Researcher: The target is a DUF2958 domain-containing protein, with this sequence: MPQKLITKAIAGKLISNWDKDGDITPPVARIVSPVGGATWLLLCAKPEDPDIMFGLCDLGMGEPELGYVSLAELKAIRVPVRVRFGNENRKLGELPLERDLYFEATHPLMVYWQAAKDAGRIIEYPDKLKAAAAKLAESAGD

The starting minibinder is: NAFMADFLRLLSKPEITKEEREEAIDYALEELEKALKNGDYYYFDDDGEEIIKLYINFLKNFKKEVKKL

Computed backbone of the complex, before any changes:
Amino acid sequence: MPQKLITKAIAGKLISNWDKDGDITPPVARIVSPVGGATWLLLCAKPEDPDIMFGLCDLGMGEPELGYVSLAELKAIRVPVRVRFGNENRKLGELPLERDLYFEATHPLMVYWQAAKDAGRIIEYPDKLKAAAAKLAESAGD
Amino acid sequence: NAFMADFLRLLSKPEITKEEREEAIDYALEELEKALKNGDYYYFDDDGEEIIKLYINFLKNFKKEVKKL
């Protein structure tokens, strides 16, 4: 059965992260498209307007970005799902975005951002995240 | 690890038979139809009835296409 996109507990954690540094703070939730590879790693939400969230956004177009996103806009997204049968490309319908129920961040947001810049998409492979973390540590003298 | 993302991925595997696909779709439809009839929306956002109907419509179309295989 599907679950809420953002639970009350997740919203609370997002709000508590608002003033925290993405260099040391892991994302709280992973939102995914059912097809097409679009992914959002959400770090925090604005306490006075928690509809406004910040995170790493990858629309599957090769340009992952840090940025703001509206919870209402995420809830409203409908993703067309099509299948190919012979020469026909048939639309099965539309599906909403979903939350990855088993997501546990292994690194701060900025490590995911570095890995995504290097790959052109959000990457969660342990060796890639480790390499990105090492790369950031080398430049931590900033 | 998302409901439909995992469902679609698992049903795309080449080792899954047509009959297994149909059975999985029927099971998902049965659960969603029960939730709709019972008004069991508290696991969903404010538009839960609309979301359940969207899933049901999608799965009915999916079943029709699987039957053609």

Modeller: All structures and outcomes here are computed predictions, untested by experiment.

Researcher: The first step swaps Asn1Gly and Phe3Trp into the binder. Asn1 touches target Leu101 and Tyr102; Phe3, in helix 1, touches target Met1 and Pro2. What happens?

Modeller: The predicted effect is positive, making this the running best. Gly1 keeps a backbone hydrogen bond to target Leu101 but leaves Tyr102. Trp3 meets the same partners, perhaps covering them better with its larger ring.

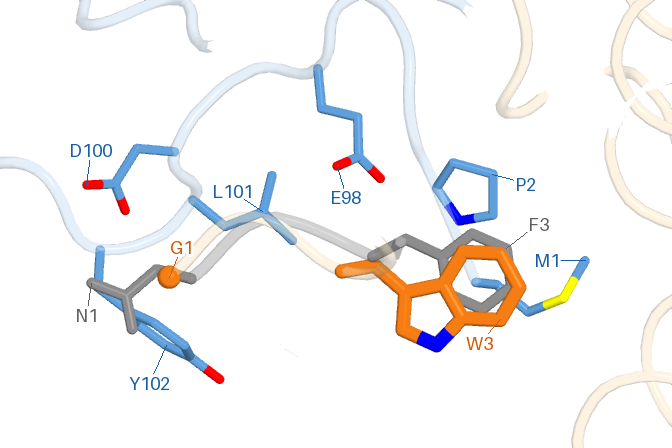
Asn1Gly and Phe3Trp, old side chains gray and new orange, with target Met1, Pro2, Leu101 and Tyr102 in blue. Only one of the repeated predictions is pictured each time, with dashes for its possible hydrogen bonds; the text follows the consensus of the predictions, so the two can differ.

Researcher: What about Ala2Ser, Met4Phe and Phe58Val? Ala2 touches target Glu98, Met4 target Leu95 and Glu98, and Phe58, in helix 3, target Val81, Leu92 and Leu95.

Modeller: Their predicted effect is positive, and they carry forward. Ser2 hydrogen-bonds to target Glu98, Phe4 adds target Pro34, Val35 and Val81, and Val58 rests on target Leu92, Gly93 and Leu95. The new bond and broader hydrophobic packing may both help.

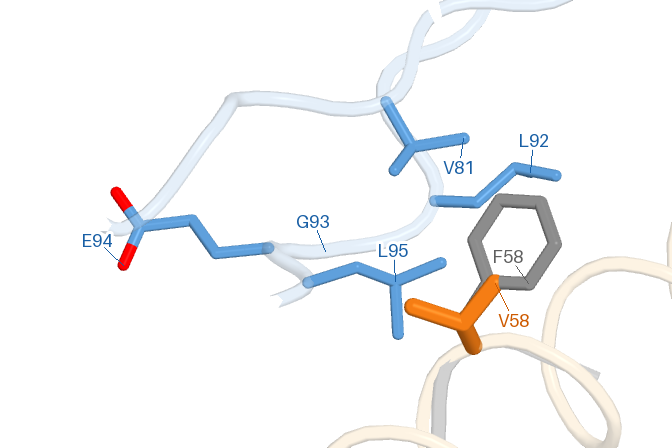
Phe58Val beside target Val81, Leu92 and Leu95.

Researcher: And Gly1Arg, Tyr55Asn and Glu65Val? Gly1 now bonds to target Asp100. Tyr55 covers target Pro2, Leu95 and Pro96 and hydrogen-bonds to Glu98; Glu65 salt-bridges target Arg90.

Modeller: The predicted effect is strongly negative. The binder cannot be placed reliably, possibly because it loses a central ring and a charge pair.

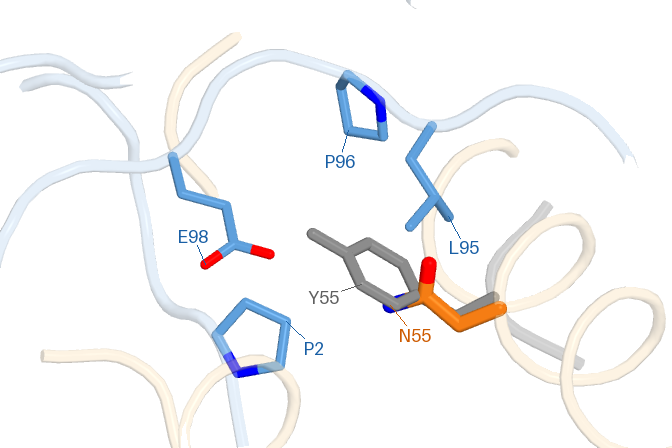
Tyr55Asn overlaid on the earlier pose, with target Pro2, Leu95, Pro96 and Glu98.

Researcher: Next come Leu32Gly, Leu54Ser and Val58Ile. Leu32, in helix 2, touches target Met1, Leu54 target Arg78, and Val58 the target's Leu92 patch.

Modeller: These have a large negative predicted effect. Ile58 adds target Val81, but Gly32 and Ser54 only graze the target, and Trp3 leaves target Met1 and Pro2. Removing both leucines probably costs supporting packing.

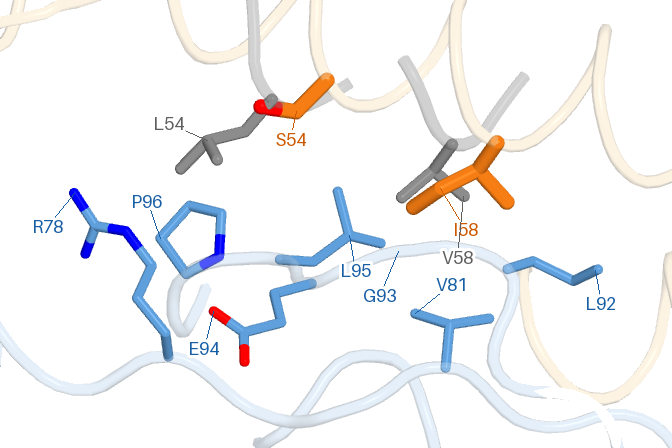
Val58Ile and Leu54Ser near target Arg78, Val81 and Leu95.

Researcher: How do Trp3Phe, Glu50Pro and Val58Leu fare? Trp3 covers target Met1 and Pro2, Glu50 salt-bridges target Arg78, and Val58 meets target Leu92 and Leu95.

Modeller: The predicted effect is sharply negative. Leu58 adds target Val81, but Phe3 loses target Pro2 and Pro50 has no lasting contact. Proline may also distort helix 3.

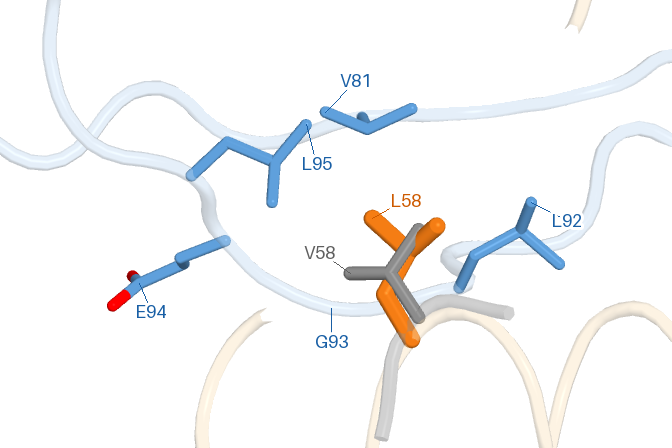
Val58Leu with target Val81, Leu92 and Leu95.

Researcher: What of Ile51Asp and Val58Phe? Ile51 lies against target Pro96, and Val58 against target Leu92, Gly93 and Leu95.

Modeller: The predicted effect is negative. Asp51 gains a salt bridge to target Arg78 while binder Asp47 loses one, so it may add little. Phe58 trades target Gly93 and Leu95 for Val81 and Val83.

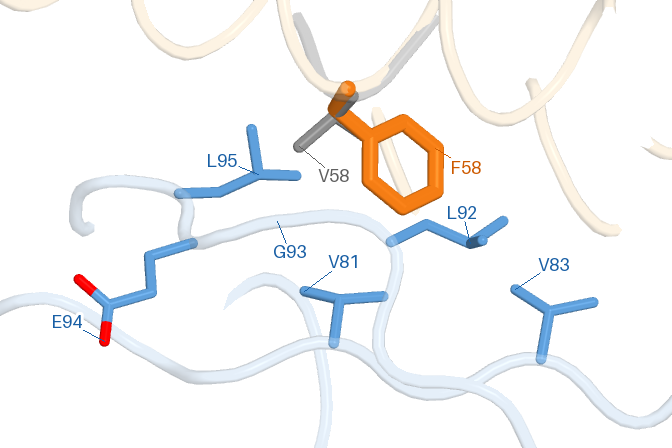
Val58Phe near target Val81, Val83 and Leu92.

Researcher: And Leu8Ile with Tyr43Ile? Leu8 touches target Val83; loop residue Tyr43 touches target Gln3 and pairs backbones with Lys4.

Modeller: The predicted effect is neutral, so the running best stands. Ile8 loses its contact, while Ile43 keeps both partners, plausibly because backbone pairing needs no ring.

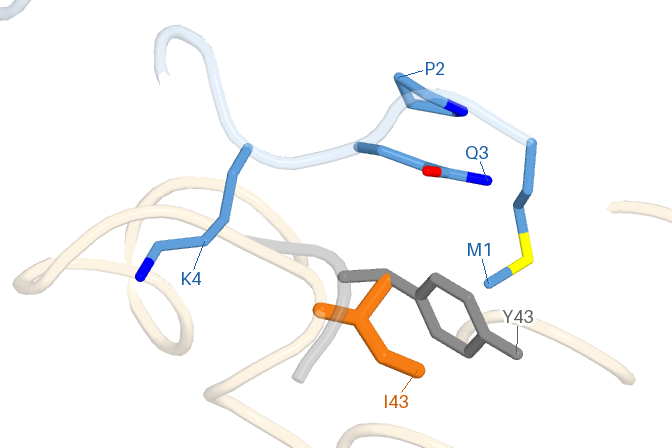
Tyr43Ile beside target Gln3 and Lys4.

Researcher: Take Gly1Met, Trp3Phe and Ile51Asp. Gly1 bonds to target Asp100, Trp3 covers target Met1 and Pro2, and Ile51 touches target Pro96.

Modeller: The predicted effect is strongly negative. Those contacts persist and Asp51 salt-bridges target Arg78, so the contacts leave this unexplained.

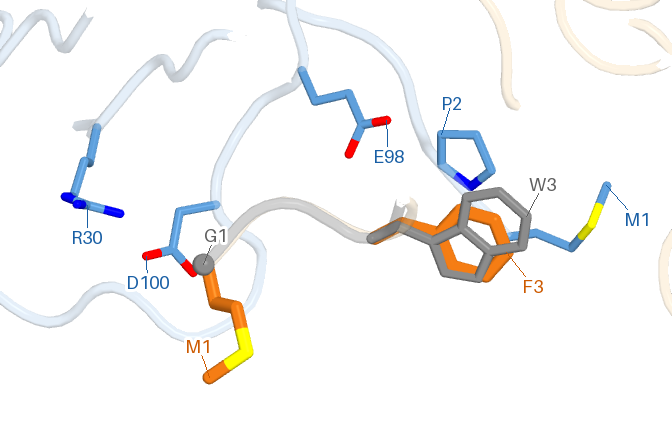
Trp3Phe and Gly1Met with target Met1, Pro2 and Asp100.

Researcher: What about Leu8Arg, Tyr41Pro, Phe62Leu and Leu69Gln? Leu8 touches target Val83, Phe62 target Phe85 and Leu92, and Leu69 target Phe85. Tyr41 has no regular partner.

Modeller: The predicted effect is positive, giving a new running best. Leu62 keeps target Leu92, while Arg8, Pro41 and Gln69 make little contact. Backbone pairing with target Lys4 moves from binder Tyr43 to Tyr42, and Tyr43 gains target Pro2. Proline may reshape this loop, though no swap is isolated.

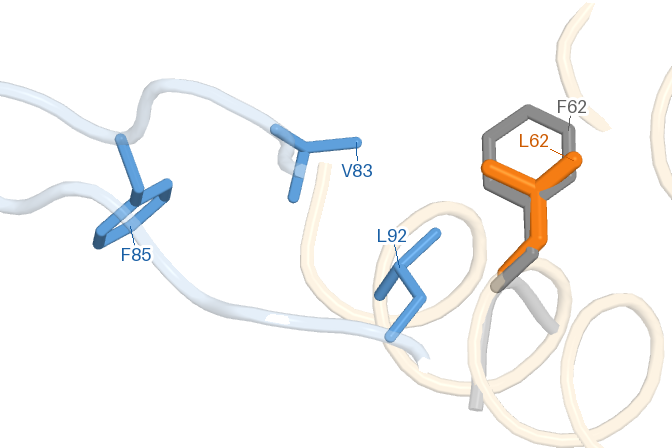
Phe62Leu near target Val83, Phe85 and Leu92.

Researcher: And Ala24Ile with Lys67Glu, at helical positions lacking consistent target contact?

Modeller: Their predicted effect is neutral, and neither is kept. The new residues do not engage the target either, which probably explains it.

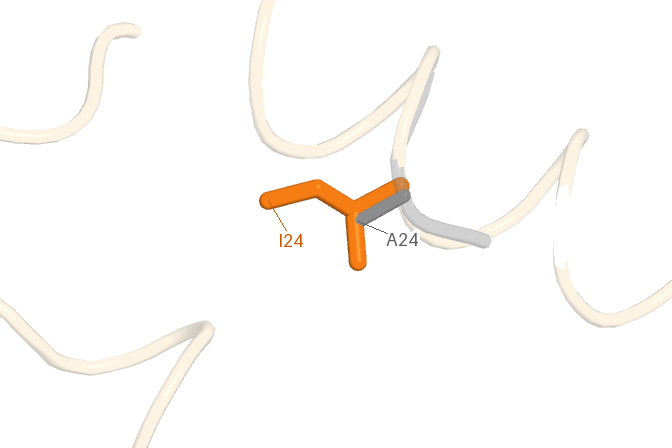
Ala24Ile, with no target residue near enough to draw.

Researcher: Next are Gly1His, Ser2Glu and Glu31Tyr. The old residues meet target Asp100, Glu98 and Met1, respectively.

Modeller: A large negative effect is predicted. His1 and Tyr31 keep their partners. Glu2 salt-bridges target Arg30 but loses the hydrogen bond to Glu98 and approaches Asp100, suggesting charge repulsion. Binder Tyr42 also loses its backbone pairing.

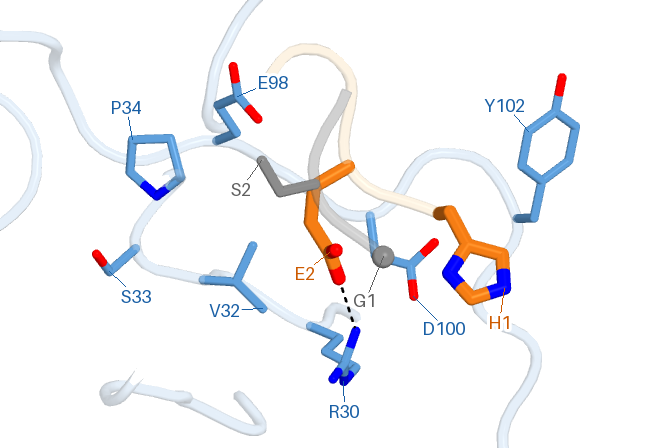
Ser2Glu and Gly1His with target Arg30, Glu98 and Asp100.

Researcher: How about Ser2His, Leu32Ile, Ile51Arg and Leu54Lys? These positions contact target Glu98, Met1, Pro96 and Arg78, in that order.

Modeller: The predicted effect is strongly negative, and no dependable binding arrangement emerges. New positive charges near target Arg78 could be partly responsible.

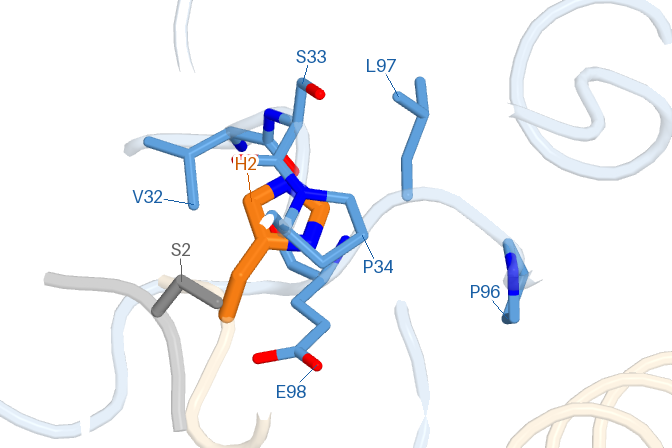
Ser2His overlaid on the earlier pose, near target Val32, Pro34 and Glu98.

Researcher: And Ser2Asp, Ile51Val and Leu62Met, where the old residues meet target Glu98, Pro96 and Leu92, respectively?

Modeller: The predicted effect is heavily negative. The binder's placement is uncertain, so repulsion between Asp2 and target Glu98 is only a guess.

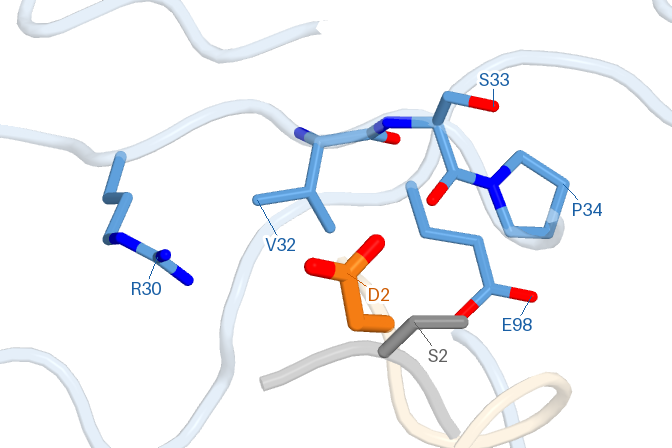
Ser2Asp overlaid on the earlier pose, near target Arg30 and Glu98.

Researcher: Consider Phe4Glu, Tyr42Ser, Asp45Glu and Leu62Ala. Phe4 sits among target Pro34, Val81 and Leu95; Tyr42 and Asp45 meet target Lys4, and Leu62 target Leu92.

Modeller: The predicted effect is strongly negative, with no trustworthy model of the complex. Putting a charge into Phe4's hydrophobic site is one likely cost.

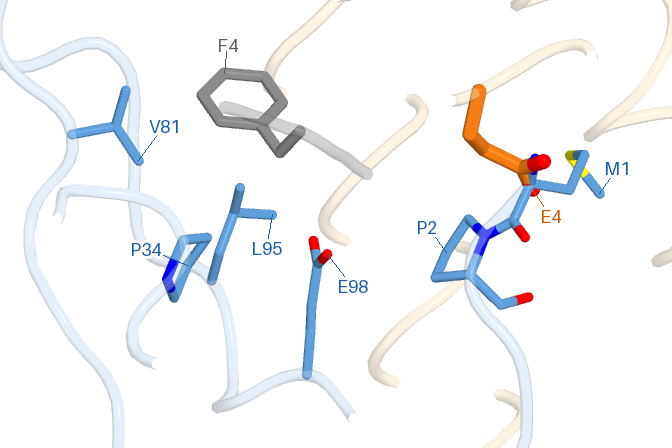
Phe4Glu overlaid on the earlier pose, with target Pro34, Val81 and Leu95.

Researcher: What do Pro41Arg, Tyr42Leu and Asp47Gly do? Pro41 brushes target Lys4, Tyr42 pairs with its backbone, and Asp47 grazes target Lys75.

Modeller: Their predicted effect is sharply negative, and the binder finds no clear position. Losing proline and adding glycine may loosen the loop too much.

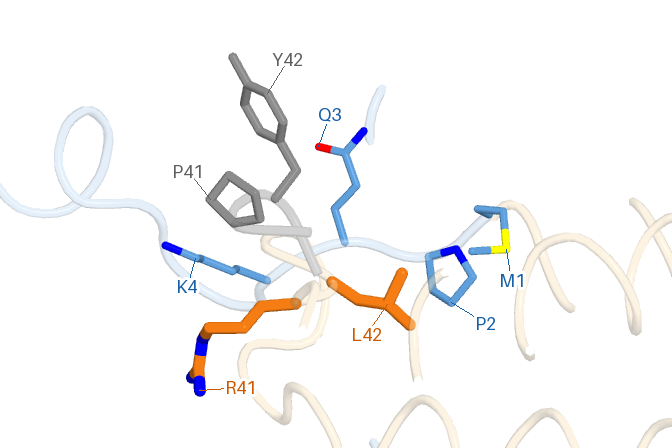
Tyr42Leu and Pro41Arg overlaid on the earlier pose, beside target Gln3 and Lys4.

Researcher: And Leu32Trp, Phe44Gly, Leu54Glu and Asn61Tyr? Leu32 touches target Met1, Phe44 skims target Lys4, Leu54 meets target Arg78, and Asn61 hydrogen-bonds to target Leu92's backbone.

Modeller: This step has a large negative predicted effect. The binder shifts, none of the new residues holds a contact, and Glu50 loses target Arg78. The bulkier rings may not fit the earlier arrangement.

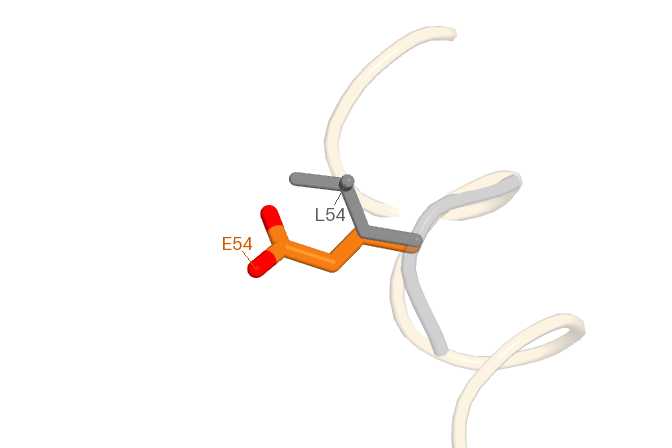
Leu54Glu, with the old binder overlaid on the new pose and no target residue near enough to draw.

Researcher: What about Ser2His and Trp3Asp? Both old residues hydrogen-bond to target Glu98, and Trp3 covers target Met1 and Pro2.

Modeller: The predicted effect is strongly negative. His2 touches target Met1 instead, Asp3 has no stable partner, and Gly1 loses target Asp100. The binder's N-terminus appears to lose its anchoring.

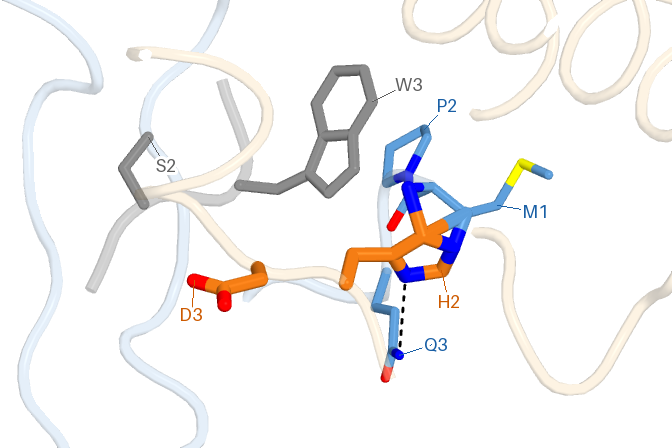
Ser2His and Trp3Asp, with the old binder overlaid on the new pose, near target Met1, Pro2 and Gln3.

Researcher: Which design is best overall?

Modeller: The one from the ninth step, carrying Asn1Gly, Ala2Ser, Phe3Trp, Met4Phe, Leu8Arg, Tyr41Pro, Phe58Val, Phe62Leu and Leu69Gln. Against the start, their predicted effect is strongly positive, and the interface is modelled with confidence.

Its sequence is: GSWFADFRRLLSKPEITKEEREEAIDYALEELEKALKNGDPYYFDDDGEEIIKLYINVLKNLKKEVKKQ

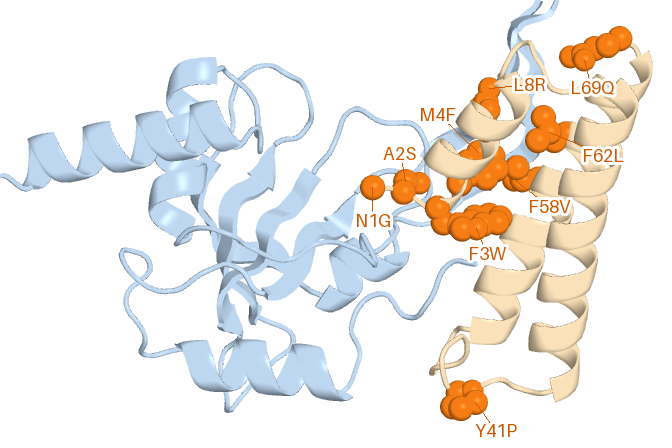
The final complex, target pale blue and binder pale orange, with side chains that differ from the start as orange spheres.

Researcher: What does this target want from a binder?

Modeller: The swaps come in groups, so individual preferences are inferred. At the binder's N-terminus, the predictions favor Gly1, a small hydrogen-bonding Ser2 facing target Glu98, a large Trp3 over target Met1 and Pro2, and an aromatic Phe4 against target Pro34, Val81 and Leu95. They also favor Leu32 on target Met1, and a Pro41 loop whose Tyr42 pairs backbones with target Lys4.

Along helix 3, they favor Ile51 and Tyr55 over target Pro96, Leu54 against target Arg78, and modest hydrophobic side chains, Val58 and Leu62, around target Leu92. Asn61 bonds to that leucine's backbone, while Glu50 and Glu65 pair with target Arg78 and Arg90.

They disfavor combinations that put acidic or bulky residues at binder position 2, acids at 3 or 4, charges at 51, polar residues at 54, larger side chains at 58, proline at 50, or glycine at 32, 44 or 47. A new salt bridge is no guarantee of better predicted binding.